Interviewer: How does a small protein hold on to a surface where greasy side chains, which favor burial, lie among polar ones that need partners once water is displaced? That is the problem posed by this DUF7768 domain-containing protein from Bacillota.

The target sequence is: MKKAYICSPYRAESEKEMKRNLEYARELTRKALEDGMAPVTPHLYMTQCLNEEDPWEREIGLKAGLELLKGCDFLMVGIRYGISEGMNKEIVAAEVVGLDVVNADKLHYKLKDEKLRGSV

The starting minibinder is: MKITKKVKDGLDVTLDELEDGLVEATIYIDGVEALNVTQTPKIIRSLVRTYKKLFDSGKMKPVKRKKN

A model of the two together, with the target as the first chain:
């Protein structure tokens, strides 16, 4: 099972936009699950544990997210609402590590796993 | 040496080759700076290719940084 880091917006200037961004992140996470992938979506849960307005706690969250990204096979970028500064940094990190960067909205990758079926 | 190229309508890239062999890239989406990064030429080429591919998906919009 491939691991997919979900890259989509989180920070917004209004509560309405933030709720929109969270719903989109949940939608992409569900899509990855339906496509047979293991989604990694830190901005769905780390914000429940950290105060994003505290620079120290924000840095902790960003570092933890980067470590999770390094352990993934894909960076799935959801572009429906644009590409934020945080998303740009995640894309750069993925390129440095060598992850495949794909459009999450066009994620129709059924695993082509003929090589994985060699358990005969 | 600094070179600016229009990759496609709405996507421009400025590349500045540094003396240590790294490249400083600035990526603009609809004239707005989206990214400034210094990396090896290989990573910069891959990064530009990735942004072009994302932009070609037809739904990418510039980051709206002027939220005043």
């Amino acid at each position: 099972m491939k691991k997919a880091y979900i890259c989509s917006p989180y920070r917004a200037e209004s509560e309405k936009e933030m709720k929109r961004n969270l719903e989109y992140a949940r939608e992409l996470t569900r899509k990855a699950l339906e496509d047979g992938m293991a989604p990694v979506t830190p901005h769905l849960y780390m914000t429940q544990c950290l105060n994003e307005e505290d620079p120290w706690e924000r840095e902790i969250g960003l570092k933890a997210g980067l470590e999770l990204l390094k352990g993934c096979d894909f960076l799935m970028v959801g572009i429906r609402y644009g590409i934020s500064e945080g998303m740009n940094k995640e894309i750069v990190a993925a390129e440095v590590v060598g992850l495949d960067v794909v459009n999450a909205d066009k994620l129709h990758y059924k695993l082509k796993d003929e090589k994985l079926r060699g358990s005969v | 040496m600094k070179i600016t190229k229009k990759v496609k309508d709405g996507l421009d890239v400025t590349l500045d080759e540094l003396e240590d062999g790294l490249v400083e890239a600035t990526i603009y989406i609809d004239g707005v700076e989206a990214l400034n990064v210094t990396q090896t030429p290989k990573i910069i080429r891959s990064l530009v290719r990735t942004y072009k591919k994302l932009f070609d998906s037809g739904k990418m919009k510039p980051v709206k940084r002027k939220k005043n």

Designer: All structures and outcomes here are computed, not measured, so real binding may differ. Initially, the binder's helix lays I43, L47 and L54 against the target, while its S46 and T50 hydrogen-bond to target E95. A binder strand adds a backbone hydrogen bond to target N88.

Interviewer: Take Q39H+Y51R+M60L. Binder Y51 hydrogen-bonds to target N88 and rests on I91, while Q39 and M60 graze target V96 and I79.

Designer: The calculation strongly disfavors it, and finds no reliable pose. Replacing a ring with a charge beside nonpolar I91 is a plausible cause, though the edits cannot be separated.

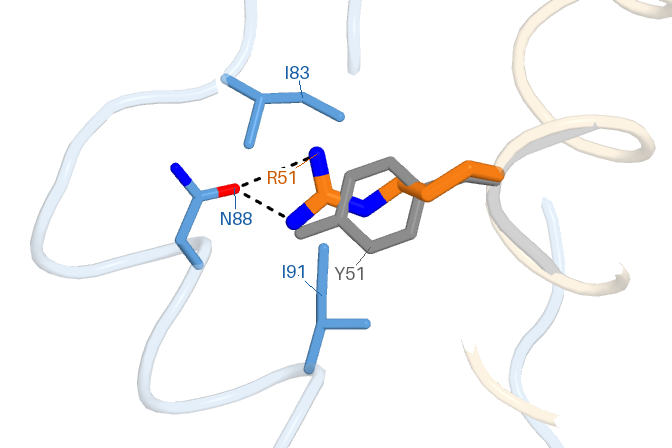
Y51R near target I83, N88 and I91, with the old side chain gray, the new one orange and target residues blue. Here and below, any dashes link polar atoms that lie close in one sampled model; only those that persist from model to model count as bonds in the text.

Interviewer: What about K59E, at a loop position with no lasting target contact?

Designer: The calculation is indifferent. Glutamate finds no partner either, which probably explains why reversing the charge matters so little.

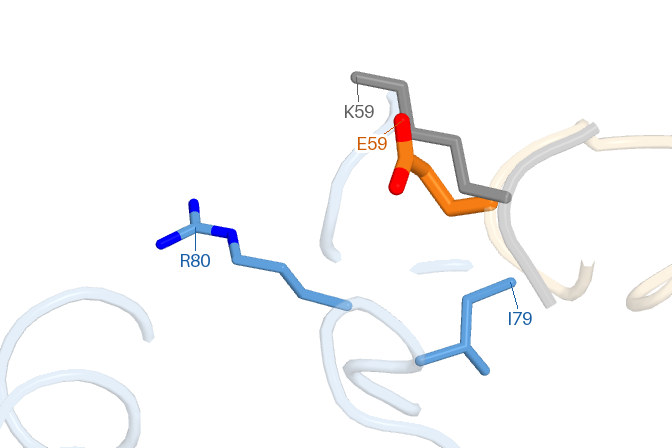
K59E with target I79 and R80.

Interviewer: In M60I+V63S, the methionine brushes target I79 and the valine has no steady contact.

Designer: Neither favored nor disfavored. Binder I60 meets target I83 and S63 meets S84, but these contacts bring no gain, so the starting sequence stays.

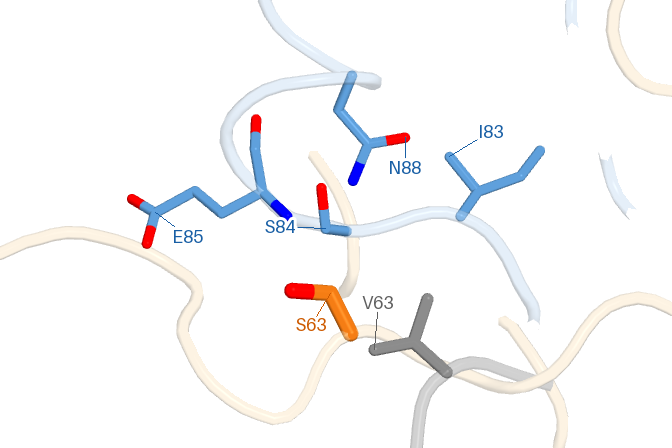
V63S with target I83, S84, E85 and N88.

Interviewer: And I27M+A34L+S57E? I27 is off the interface, A34's backbone bonds to target N88, and S57 hydrogen-bonds to target N103.

Designer: This mutant is favored by the calculation and becomes the parent sequence. M27 stays out of contact and L34 keeps the backbone bond. E57 retains the bond to target N103 and now lies against N103 and K106. A longer, acidic side chain may suit that lysine's neighborhood, but no edit is isolated.

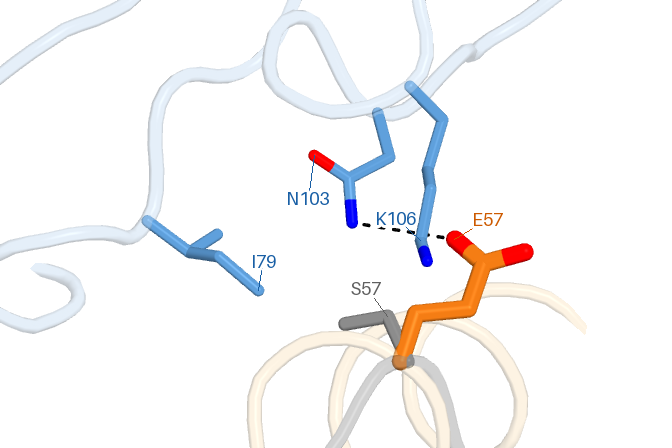
S57E with target I79, N103 and K106.

Interviewer: What does V63S do alone, with the valine still making no regular contact?

Designer: It leaves the prediction essentially unchanged. Serine does not engage the target either.

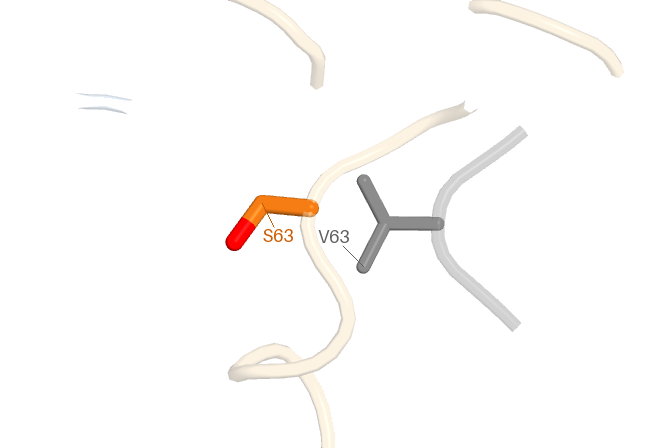
V63S, with the old binder laid onto the new pose and no target residue close enough to draw.

Interviewer: Consider V37M+E57T. V37 sits on target V92, and E57 contacts target N103 and K106.

Designer: It is disfavored. M37 still sits on V92, and T57 keeps the hydrogen bond and the K106 contact but packs less against N103. Losing the negative charge near the lysine may hurt, as may the longer methionine.

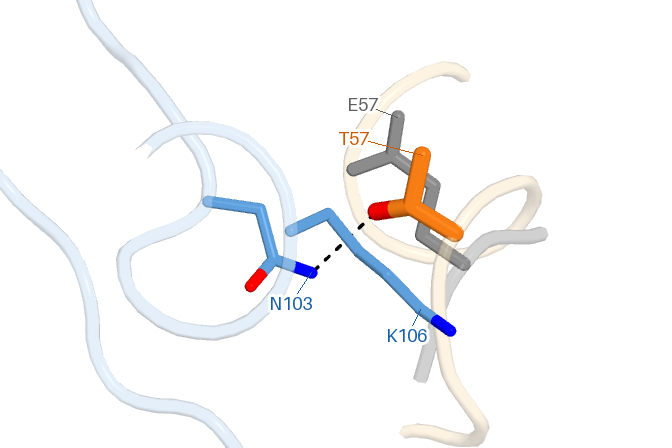
E57T with target N103 and K106.

Interviewer: How about M60F? In the parent sequence, the methionine leans on target I83.

Designer: The calculation favors it, and it is carried forward. The ring spans target I79 and I83, likely offering these isoleucines a broader, stiffer nonpolar surface. Farther along, binder R65 comes against target R11, despite their like charges.

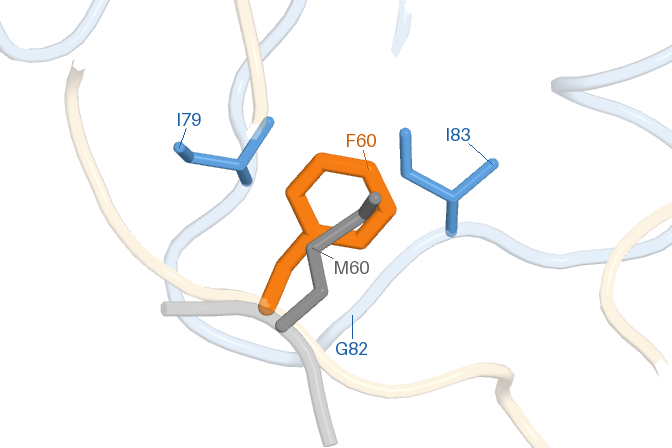
M60F with target I79, G82 and I83.

Interviewer: Then comes L34Q+Y51V+F60W. L34 now touches target I83 as well as bonding to N88, Y51 engages target N88 and I91, and F60 covers target I79 and I83.

Designer: Strongly disfavored, with no dependable pose. Glutamine puts a polar group by I83, valine lacks tyrosine's reach and hydroxyl, and tryptophan may be too large. Any of these could be responsible.

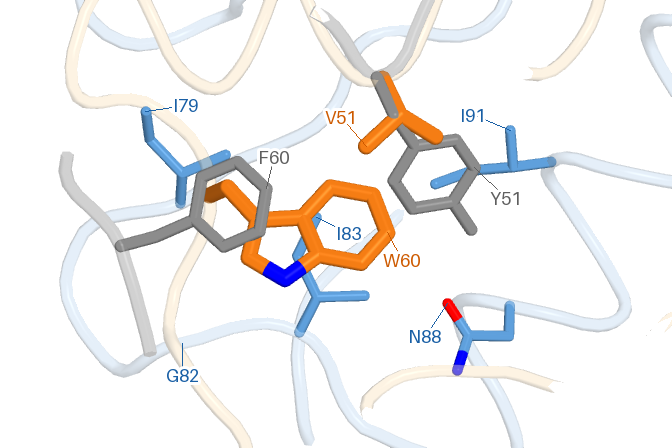
F60W and Y51V, laid onto the earlier design's pose, with target I79, G82, I83, N88 and I91.

Interviewer: What of G58A+V63E? G58 skims target I79. V63 now nestles against target G82, I83 and S84, with a backbone hydrogen bond to I83.

Designer: The calculation disfavors the pair. A58 gains contact with I79 and binder E57 forms a salt bridge with target K106, but E63 only grazes the target loop. Binder F60 leaves I79, and K61 loses its own backbone bond to I83. A charge at 63 may unseat this stretch, though losing glycine's flexibility could too.

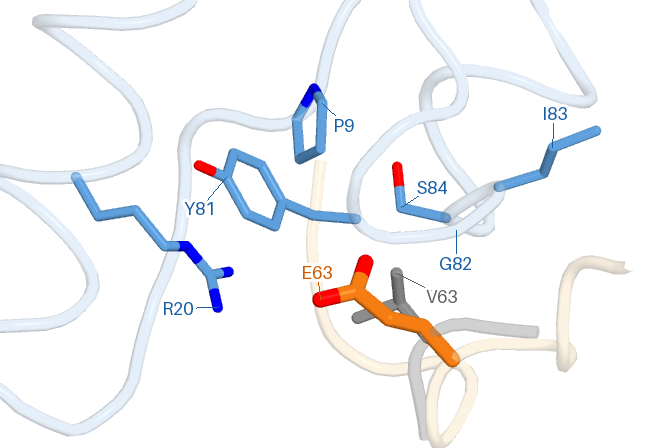
V63E with target P9, R20, Y81, G82, I83 and S84.

Interviewer: And G21E+G58D+V63T, changing those same residues plus a glycine away from the target?

Designer: Also disfavored. E21 touches nothing on the target, and D58 meets I79. T63 hydrogen-bonds to the target I83 backbone but lacks valine's packing, and binder R65 leaves target R11. Threonine is nearly valine's shape, so polarity may be the issue, although glycine 58 is again replaced.

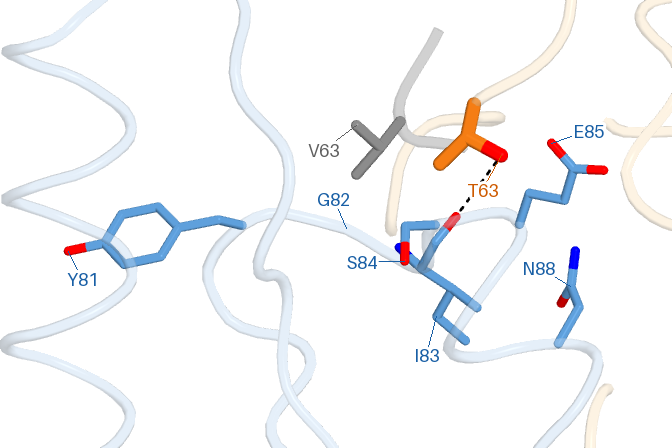
V63T with target Y81, G82, I83, S84, E85 and N88.

Interviewer: R65H replaces an arginine that bonds to the backbone of target R11 and lies close to its positive side chain.

Designer: The calculation has no preference, so arginine stays. Histidine rests on target R11 and A12, without the hydrogen bond. Relief from repulsion may simply offset that loss.

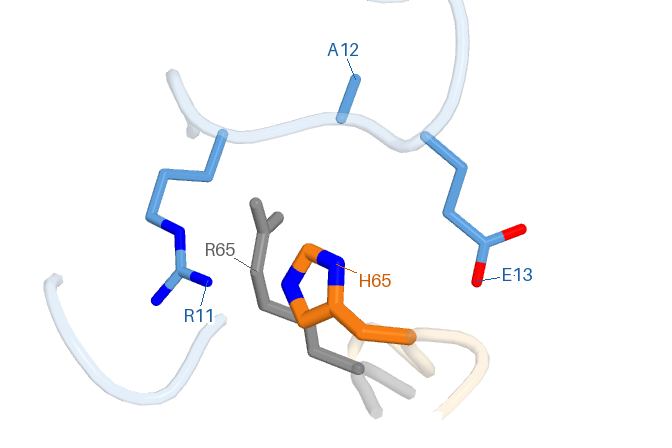
R65H with target R11, A12 and E13.

Interviewer: What happens with N68W, where the terminal asparagine hardly reaches target R11?

Designer: There is no appreciable change. Tryptophan only brushes target R11 and R58, presumably burying little, although binder K66 gains contact with target E13.

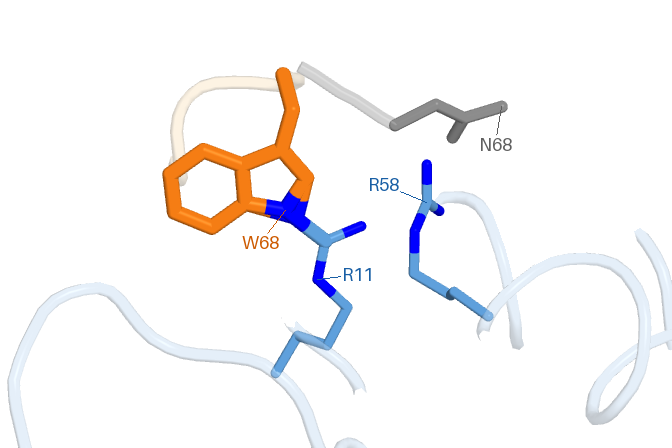
N68W with target R11 and R58, the old binder laid onto the new pose.

Interviewer: Take L34Q+T50F. L34 contacts target I83 and N88, while T50 hydrogen-bonds to target E95 and touches V101.

Designer: This is heavily disfavored, and the pose shifts. F50 reaches target V77, V101 and V102 but cannot make the E95 bond. Q34 keeps its backbone bond and loses I83. Binder L54 picks up target I79, yet K61 and V63 lose their backbone bonds to I83. The bulky ring may displace the helix, with glutamine possibly adding to the damage.

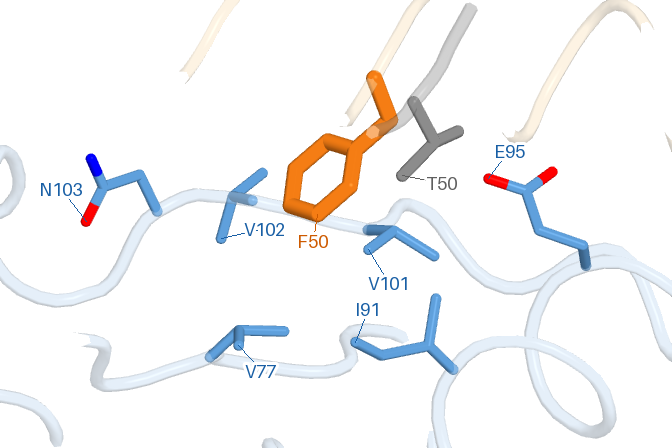
T50F with target V77, I91, E95, V101, V102 and N103.

Interviewer: In S46F+E57Y, the serine hydrogen-bonds to target E95, and the glutamate bonds to target N103 beside K106.

Designer: The calculation disfavors this by a wide margin. F46 scarcely meets E95, and Y57 lies against N103 and K106 without the hydrogen bond. Ring contacts seem a poor substitute for polar partners here.

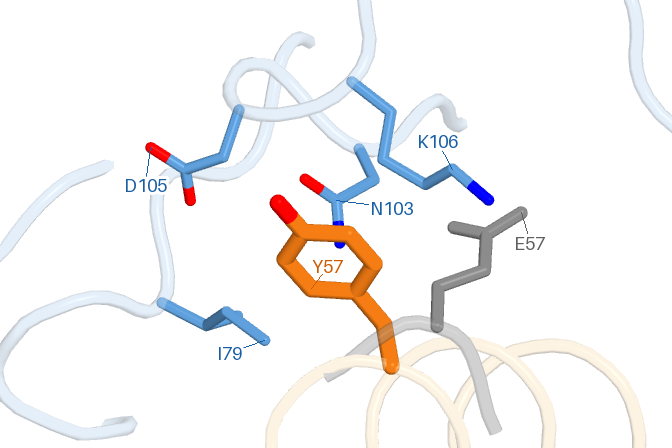
E57Y with target I79, N103, D105 and K106.

Interviewer: What about L47R+L54I+K61L? L47 sits against target I91, V92 and E95, L54 touches target N103, and K61 pairs its backbone with target I83.

Designer: It is strongly disfavored, and no trustworthy pose emerges. Arginine might pair with E95, but it would also push a charge against nonpolar I91 and V92. That is my main suspect, without clearing the other edits.

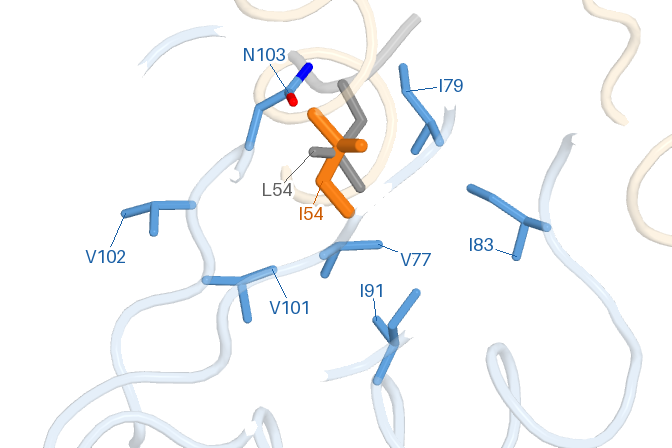
L54I with target V77, I79, I83, I91, V101, V102 and N103.

Interviewer: Now Y51W+F60V+P62W. Y51 holds target N88 and I91, F60 spans target I79 and I83, and P62 just reaches I83.

Designer: Sharply disfavored. W51 makes only glancing contact, and V60 and W62 make none that lasts. Binder Q39 and L54 gain contacts, but L34 loses its bond to target N88, and V63 and R65 lose packing. Tryptophan may fit tyrosine's place poorly, and valine may be too short to bridge the isoleucines.

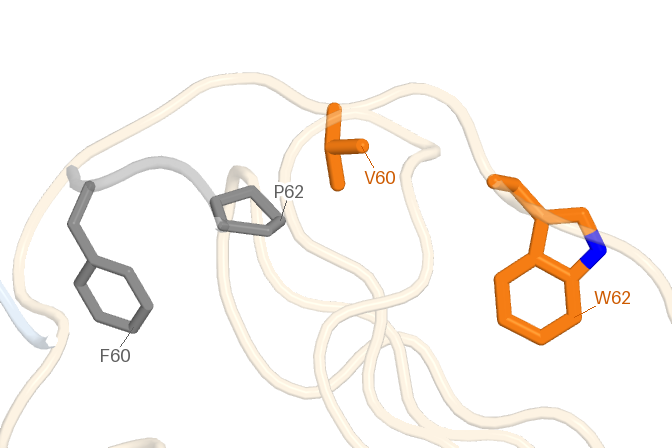
F60V and P62W, with the old binder laid onto the new pose and no target residue close enough to draw.

Interviewer: How does V63L+R65H fare? The valine lies along target G82, I83 and S84, and the arginine against target R11.

Designer: Favored by the calculation, it becomes the parent sequence. L63 keeps the backbone bond to I83 and extends to target P9. H65 bonds to the R11 backbone, rests on R11 and target E13, and hydrogen-bonds to target E17. Since R65H alone is neutral, the gain likely comes from leucine's reach or from the two working together.

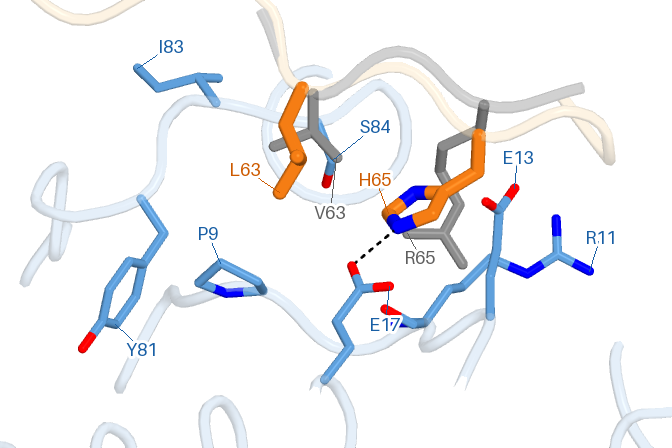
V63L and R65H with target P9, R11, E13, E17, Y81, I83 and S84.

Interviewer: And G58S+F60I+L63S? G58 skims target I79, F60 covers I79 and I83, and L63 lies between target P9 and the loop around I83.

Designer: The calculation strongly disfavors it. S58 still skims I79, but I60 and S63 lose steady contact. Binder L34 and K61 let go of I83, and H65 loses its bond to target R11. Isoleucine and serine are tolerated here earlier, probably because the loosely attached loop then has little to lose.

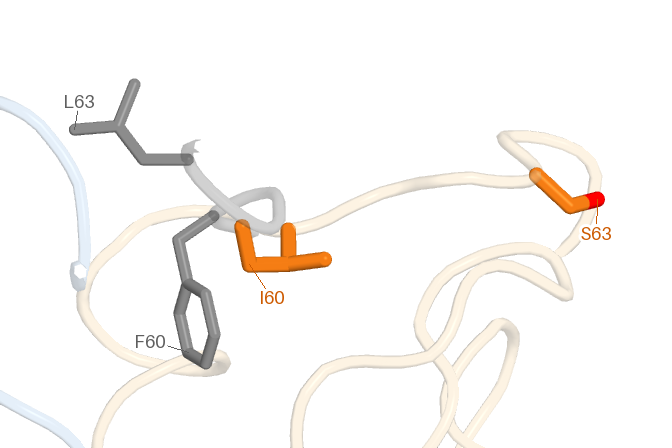
L63S and F60I, with the old binder laid onto the new pose and no target residue close enough to draw.

Interviewer: What about K53R, at a helix position without steady target contact?

Designer: It comes out about even, and lysine stays. Arginine hydrogen-bonds to the backbone of target V101, but an exposed bond may gain little over bonding to water.

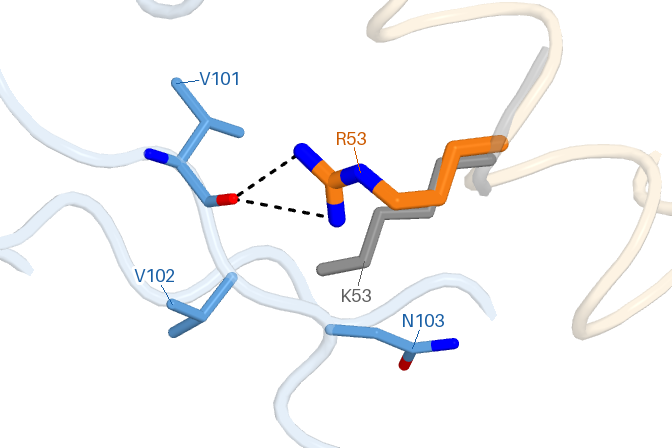
K53R with target V101, V102 and N103.

Interviewer: Which design comes out best overall?

Designer: The one carrying I27M+A34L+S57E+M60F+V63L+R65H. It is strongly favored over the start, with a confidently predicted interface.

Its sequence is: MKITKKVKDGLDVTLDELEDGLVEATMYIDGVELLNVTQTPKIIRSLVRTYKKLFDEGKFKPLKHKKN

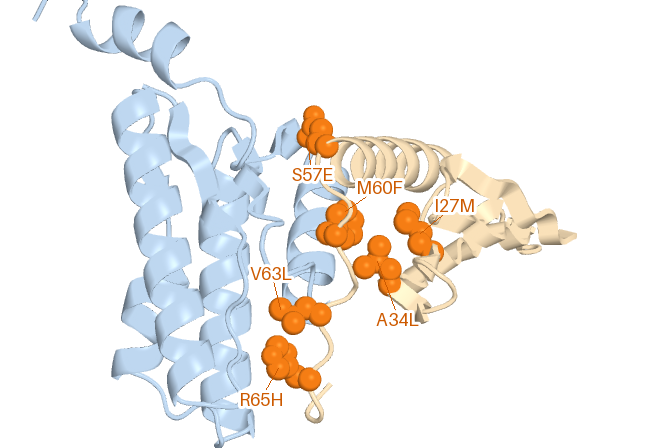
The whole final complex, with the target pale blue, the binder pale orange and side chains that differ from the start as orange spheres.

Interviewer: So what does this target want from a binder?

Designer: The predictions favor nonpolar binder residues at 37, 43 and 47 against target I91, V92 and V96, and leucine at 34 beside I83. Around them, they favor small hydroxyl side chains at 46 and 50 for target E95, tyrosine at 51 for N88 and I91, and glutamate at 57 for N103 and K106. Most of these preferences are inferred from combined edits.

The clearest single gain is phenylalanine at binder 60, across target I79 and I83. Beyond it, the predictions favor backbone bonds from 61 and 63 to I83, with leucine at 63 and histidine at 65 together reaching target P9, R11 and E17. They argue against charges at 47 and 51, bulky rings replacing the helix's hydrogen-bonding residues, and small or polar replacements at 60 and 63 once that loop is seated.